# Side-chain swaps in a nanobody designed against a Bdellovibrionales ferredoxin

The target was a ferredoxin from Bdellovibrionales.

Target sequence: MQTYESGTEKNWNKTSSVMQECIQNCLECFQICSYVVEHCLNKGGGHADPVHIKLLDDCSRICNLSADFMIRHSEFHASTCEICAEVCSACAGSCEALALNDSMMKSCAEICKKCAASCLDMAKAQ

Starting nanobody, numbered sequentially rather than by an antibody scheme: QVQLQESGGGLVQTGGSLRLSCKASGRIENALEVAWSRQAPGKQREFVASILRRLRATYYSGSVKGRFTVSRDNAKETVYLQMNDLKPEDSAVYYCAAFIAILSPATAEAKSYWGRGTQVTVSS

Backbone model:
Amino acid sequence: MQTYESGTEKNWNKTSSVMQECIQNCLECFQICSYVVEHCLNKGGGHADPVHIKLLDDCSRICNLSADFMIRHSEFHASTCEICAEVCSACAGSCEALALNDSMMKSCAEICKKCAASCLDMAKAQ
Amino acid sequence: QVQLQESGGGLVQTGGSLRLSCKASGRIENALEVAWSRQAPGKQREFVASILRRLRATYYSGSVKGRFTVSRDNAKETVYLQMNDLKPEDSAVYYCAAFIAILSPATAEAKSYWGRGTQVTVSS
């Protein structure tokens, strides 16, 4: 019988490269979606549209939850990643529409797109 | 490579309706999100509406909510924007964009594809 004491065969850091990348993408997406809300409210107009702010908030929340579930190896991590991919795609679209002369929105859109792709891949890989 | 082509723009009177189409060269069912944006001369580009693939959720900017409806027909490789009760402030070039995730054994990539735009002009 194998044990999981210090120095055993199991290491909490043995997550797959796909899962590790997805965790990092989700954490980055959580950070930037949370960070840019003030920027958007200060800019006004379409940036401050309730739909855009809600998408940033929803994306931030689902990304944080998805990262947590993957870190803890929750049996639900694939399901939350599936939802996360869809929410991140909606947020990315909103950010990209606003990105023409706004580098912060461009960065947010690209981070959300990368996170959405990672989450979709994780959801399929289980 | 996916190509998008908008159509259905034109001149319409205030209170009128137009239906825009965004036709894809293929695989629109793989688009996680398709969005409409618009840009009027001298103005910043703004988000108009979007539709998700699996959740089927739709999103609308405050300026168009209740007047515009986005829908998708994957069999026709087309996304539509039905625009009702048009106002002069709706005059703009309208763009569609599709966010498509490309899943392969080697990599997971996501890319947005943009159409060239179609002009909508609402006369008073």

Every structure and binding outcome described here was computed, and none was measured experimentally.

## CDR1 and CDR3 near target S89, K113 and L120

The first mutant, L32→I/A101→Y, was predicted to weaken binding greatly. In the starting nanobody, L32 of CDR1 rested against target S89 and L120, while A101 of CDR3 only grazed L120. The mutant could not be placed reliably on the target, so there were no new contacts to explain the loss, and neither swap could be singled out. The starting design remained the parent sequence.

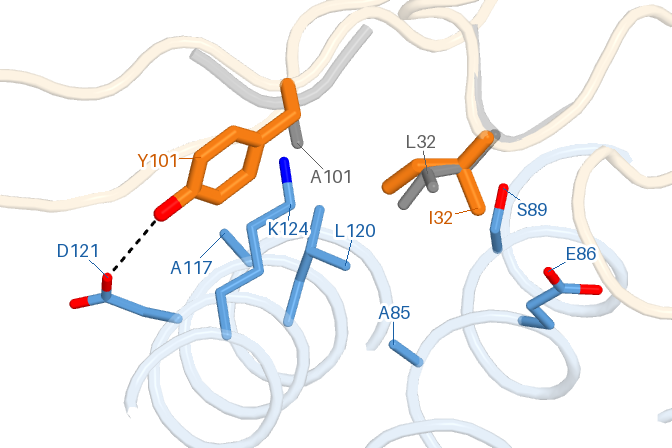
The L32→I/A101→Y swaps near target S89, A117 and L120, with old side chains in gray, new ones in orange and target residues in blue. Here and below, any dashes link polar atoms that lie close in one sampled model; the description keeps to bonds found in a majority of the models.

With A110→G/S112→T in CDR3, predicted binding was sharply reduced. Binder A110 had lain against target K113, and S112 had formed hydrogen bonds with target E96 and K113. Both replacements made only marginal contact, and framework F47 lost target S94 and A97, although binder L32 and A101 reached target A85 and A117, respectively. Loosening of the loop around K113 may have caused the loss, but the two swaps were not tested separately. Both were discarded.

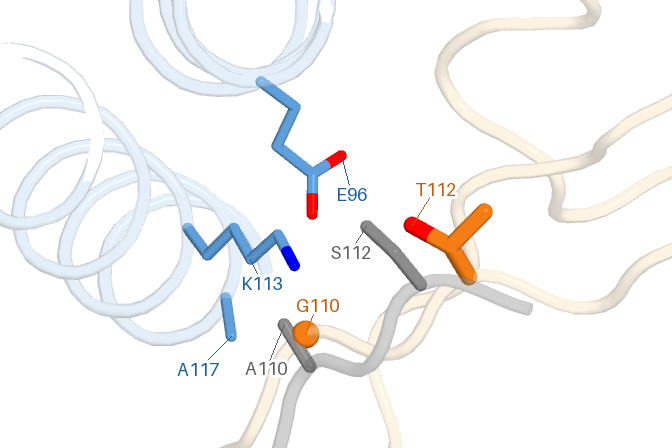
The A110→G/S112→T swaps with target E96, K113 and A117.

The single swap A110→L was predicted to strengthen binding. Leucine kept the contact with target K113 and also reached S89. Nearby, binder L32 gained target A85, binder E33 gained A90, and binder F99 shifted from S89 to G93, while F47 and Y59 lost target A97 and A90, respectively. The larger nonpolar side chain probably filled space that alanine had left open beside the hydrocarbon part of the lysine. This mutant became the parent sequence.

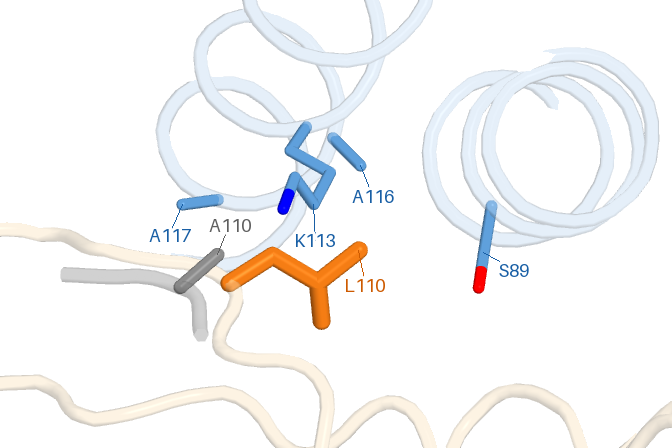
The A110→L swap with target S89, K113, A116 and A117.

## The target surface from E86 to E96

In CDR2, R53→H left predicted binding essentially unchanged. Arginine had only skirted target E86 and L120, and histidine stayed at the fringe of E86. A hydrogen bond appeared between binder E33 and target S89 without any evident benefit, and the swap was not kept.

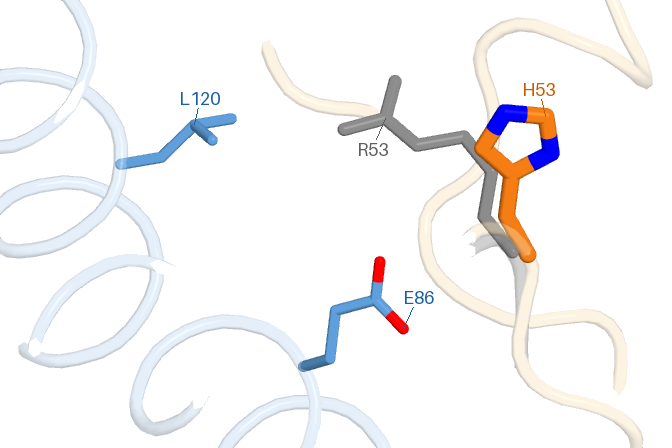
The R53→H swap with target E86 and L120.

The CDR2 mutant L52→W/Y59→F was predicted to weaken binding severely and was dropped. Binder L52 had sat against target E86 and A90, and binder Y59 against target V51 and L55. No dependable model of the mutant complex emerged. Tryptophan may have been too bulky for a position so close to the helix, but the loss of the tyrosine hydroxyl could not be excluded as a cause.

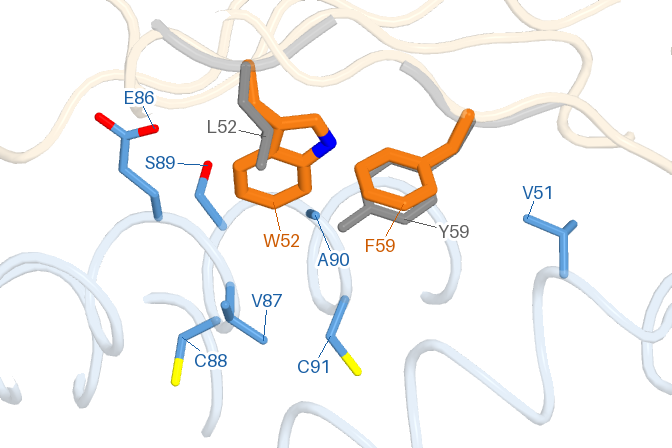
The L52→W/Y59→F mutant laid onto the earlier design's pose, with target V51, E86, S89 and A90.

Predicted binding was greatly reduced by F99→N in CDR3. The phenylalanine ring had covered target A92, G93, E96 and K113, whereas asparagine formed hydrogen bonds with the side chain and backbone of target S89. Framework R45 also lost its bonds to the backbone of target E96 and A97 and its contact with L100. Small residues such as alanine and glycine leave a shallow helix surface that suits a flat ring, and the new polar bonds apparently could not replace that coverage. The parent sequence kept F99.

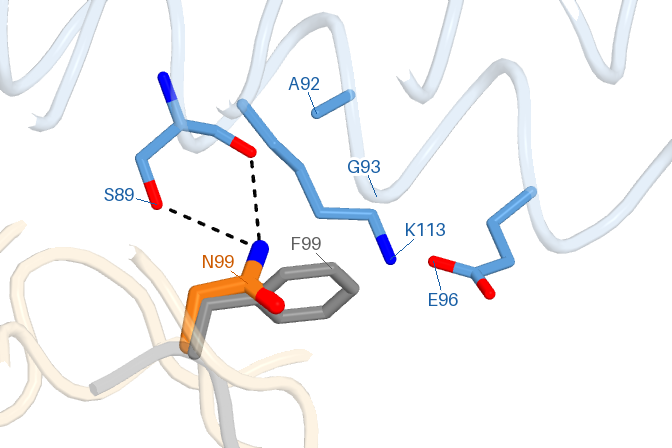
The F99→N swap with target S89, A92, G93, E96 and K113.

With E33→T/F99→Y, predicted binding was improved. Binder T33 retained the contacts with target S89 and A90 and added hydrogen bonds to S89 and the A90 backbone. Binder Y99 covered the same residues as phenylalanine and formed a hydrogen bond with target E96. In the framework, W114 lost its own bond to E96, and F47 regained target A97.

Tyrosine thus added a polar bond without giving up the ring, while threonine removed a negative charge near an acidic stretch of the target. Either swap, or both, could have produced the gain. They joined L110 in the new parent sequence.

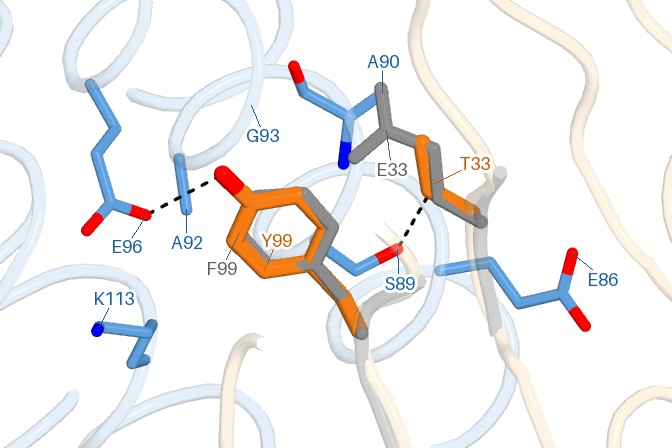
The E33→T/F99→Y swaps with target S89, A90, G93, E96 and K113.

## The edges of the site near target E82 and D121

The CDR3 swap L103→F made no appreciable difference to predicted binding. In this parent sequence, leucine only brushed target L120 and K124, whereas phenylalanine settled against K124. Binder L110 gained target A116, and binder A108 exchanged its close fit with A117 and D121 for a backbone hydrogen bond to D121. These gains and losses may have offset each other, and the swap was not adopted.

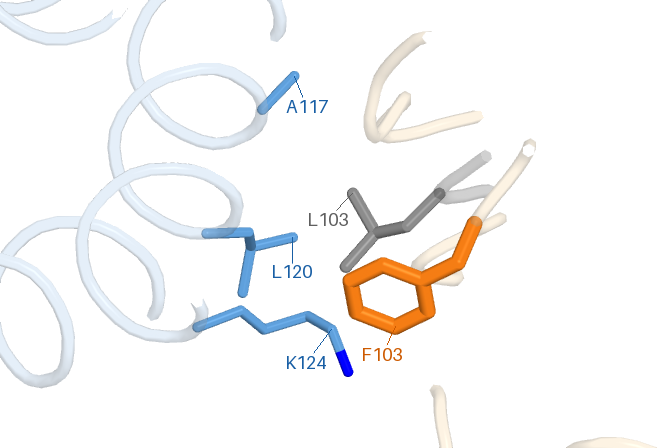
The L103→F swap with target A117, L120 and K124.

For R54→K/A101→Y, predicted binding was about the same, and neither swap was retained. Lysine reproduced arginine's salt bridge with target E82, and its backbone still bonded to E86. Tyrosine made contact with target A117 and L120, while binder A108 lost A117. Because Y101 was tolerated here, L32→I became the likelier cause of the first mutant's loss, although the different parent sequence left this uncertain.

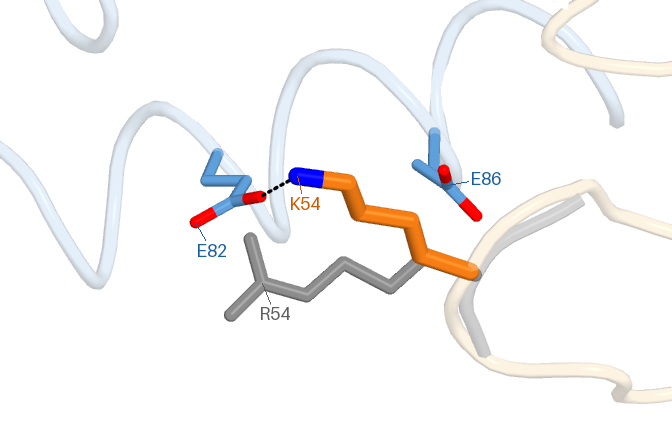
The R54→K swap with target E82 and E86.

R54→S was predicted to neither strengthen nor weaken binding. Serine gave up the salt bridge with target E82, kept the backbone hydrogen bond to E86 and bonded to E86 through its side chain as well. Either the salt bridge contributed little, as is common for solvent-exposed charge pairs, or the new bond compensated for it. Arginine stayed in place.

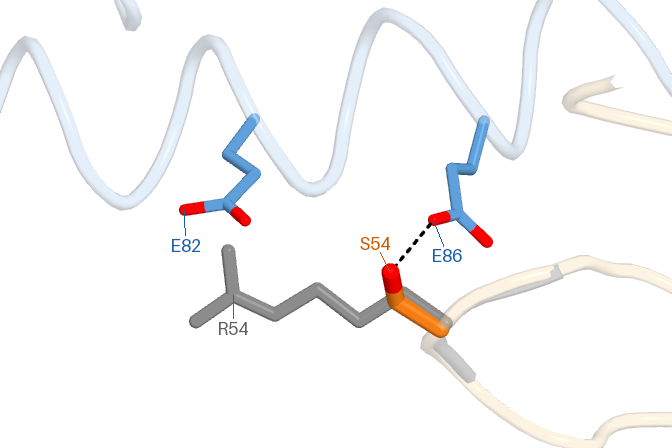
The R54→S swap with target E82 and E86.

The mutant R54→H/L110→I roughly matched the parent sequence in predicted binding and did not replace it. Histidine lost the salt bridge with target E82 but leaned against E86, bonding to it through both side chain and backbone. Isoleucine kept target K113 and traded S89 for A116 and A117, while binder A108 switched to a backbone hydrogen bond with target D121. The result suggested that binder position 110 could accept either branched nonpolar side chain.

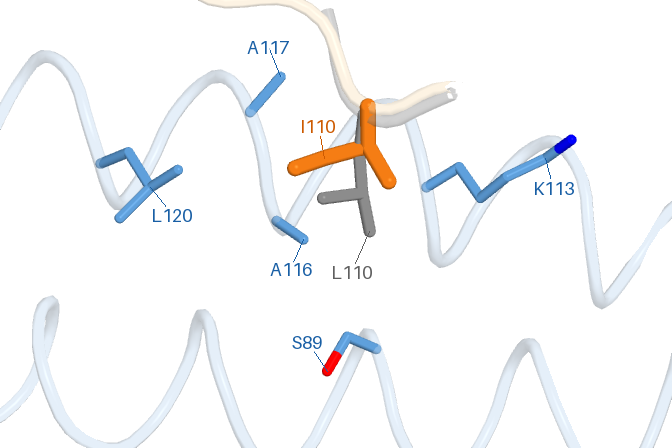
The L110→I swap with target S89, K113, A116, A117 and L120.

After A101→K/E109→Y in CDR3, predicted binding was effectively unchanged. Both original residues had been at the margin of contact. Lysine stretched along target A117, L120 and D121 and formed a salt bridge with D121, while tyrosine lay against target K113 and made hydrogen bonds to it and to target E110. Binder Y59 regained target A90, but binder A108 lost A117 and D121. That loss, or the cost of removing water from polar groups, may have cancelled the gains, and the pair was set aside.

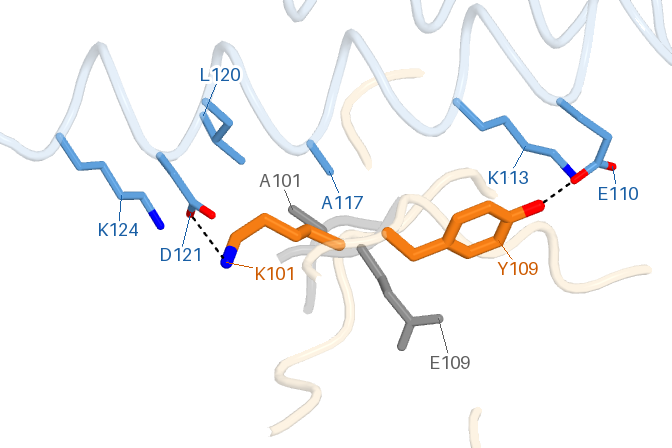
The A101→K/E109→Y swaps with target E110, K113, A117, L120 and D121.

R54→W had little effect on predicted binding and was not carried forward. Tryptophan rested on target I83 and E86 instead of pairing with E82, and the backbone hydrogen bond to E86 persisted. That bond survived with every residue tried at binder position 54, which may explain why side-chain size and charge mattered so little there.

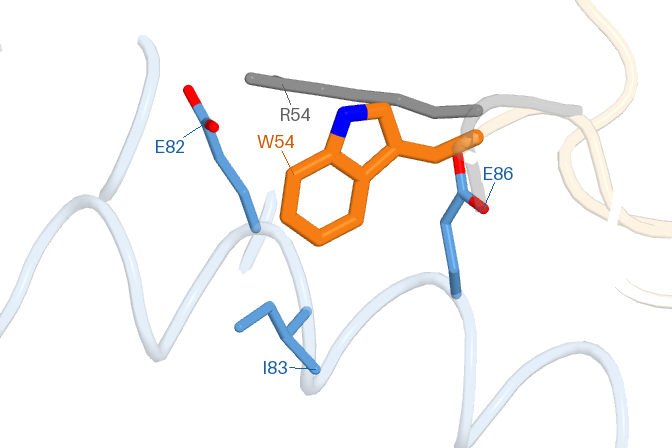
The R54→W swap with target E82, I83 and E86.

With A108→S in CDR3, predicted binding held steady. Alanine had nestled against target A117 and D121. Serine instead formed hydrogen bonds with target D121 and K124, including a bond from its backbone to D121, and binder L110 gained target A116. Competition with water probably limited the value of these polar bonds, and alanine was retained.

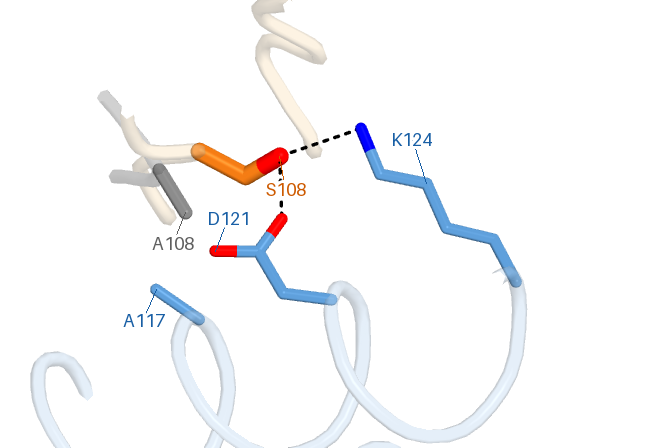
The A108→S swap with target A117, D121 and K124.

The combination R53→Q/A108→S also left predicted binding about level. Serine repeated its previous contacts, and binder L110 again reached target A116. In this parent sequence, binder R53 formed a salt bridge with target E86, a residue that glutamine scarcely reached. Since the serine swap alone had been neutral, this salt bridge appeared dispensable. Neither swap was kept.

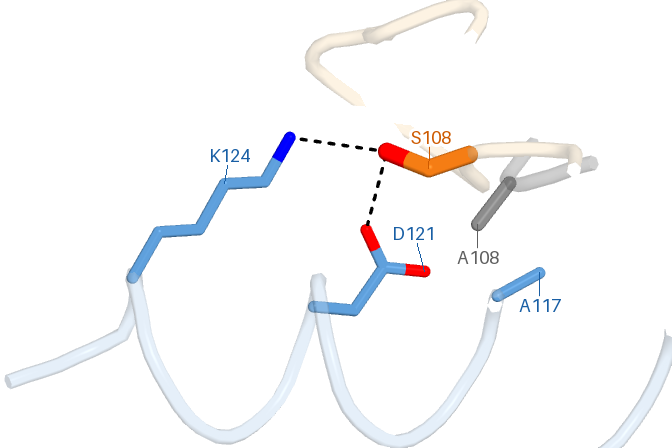
The A108→S swap in the double mutant, with target A117, D121 and K124.

A108→G was predicted to leave binding much as it was. Without the methyl group, the position kept only faint contact with target A117 and D121, and binder F47 lost target A97. The similar outcomes for alanine, serine and glycine implied that this side chain contributed little, and the parent sequence was left unaltered.

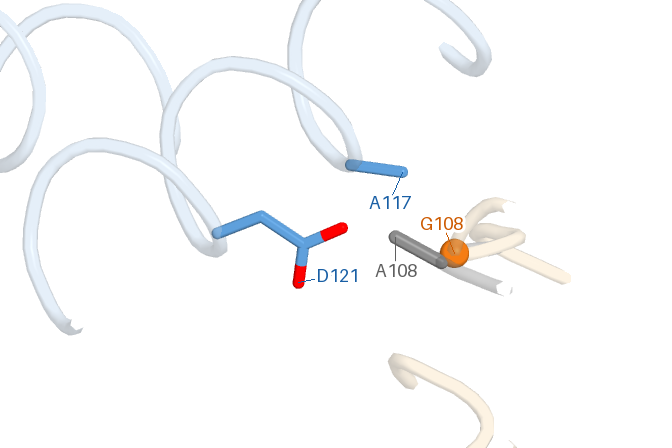
The A108→G swap with target A117 and D121.

For L103→Q, predicted binding was essentially unchanged. Leucine's slight contacts with target L120 and K124 gave way to a glutamine with no persistent partner on the target, and binder A108 lost its contact with D121. Position 103 apparently had little to lose, and the swap was not adopted.

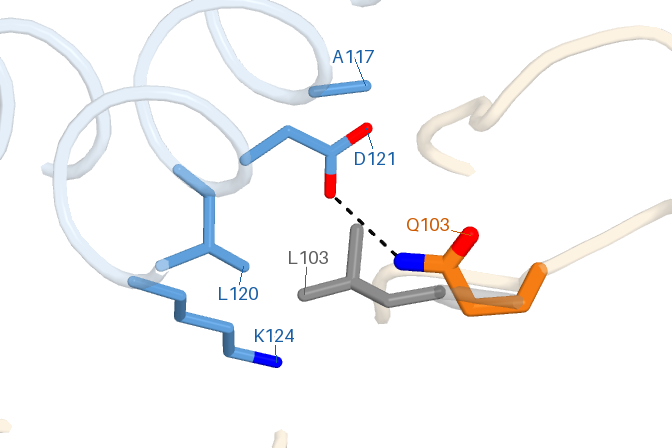
The L103→Q swap with target A117, L120, D121 and K124.

## The interface as a whole

The best design was E33→T/F99→Y/A110→L, whose predicted binding was greatly improved over the starting nanobody and whose interface was modelled with confidence.

Final sequence: QVQLQESGGGLVQTGGSLRLSCKASGRIENALTVAWSRQAPGKQREFVASILRRLRATYYSGSVKGRFTVSRDNAKETVYLQMNDLKPEDSAVYYCAAYIAILSPATAELKSYWGRGTQVTVSS

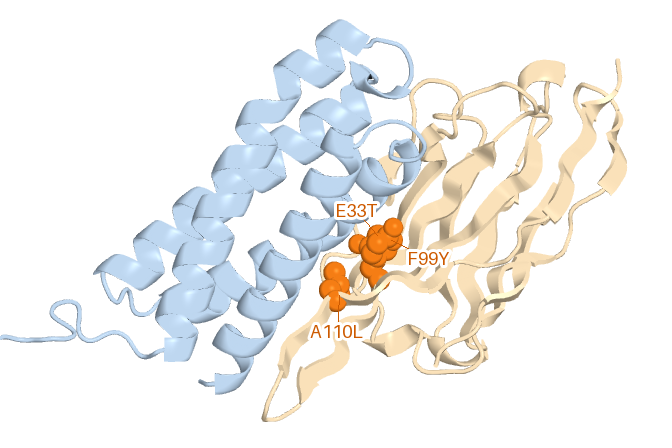
The final complex, with the target in pale blue, the binder in pale orange and the side chains that differ from the start as orange spheres.

The predictions favored a binder that fitted closely against the helical surface around target S89, A90, G93, E96 and K113. This meant an aromatic ring at binder position 99 and a branched nonpolar side chain at 110, where leucine gave the only gain traceable to a single swap. Tyrosine at 99 and threonine at 33 were favored as a pair, adding hydrogen bonds while preserving close contact. Around them, binder L32, F47, L52 and Y59 supplied largely nonpolar contacts, R45 bonded to the target backbone, and S112 bonded to target E96 and K113, although none of these was varied alone.

At the edges, binder positions 53, 54, 101, 103, 108 and 109 tolerated changes, but extra bonds or larger rings there brought no predicted gain. The clearest change to avoid was replacing the ring at 99 with a small polar residue. The pairs L32→I/A101→Y, A110→G/S112→T and L52→W/Y59→F were also strongly disfavored, so the predictions supported keeping binder L32, L52, Y59 and S112 and not shrinking the side chain at 110.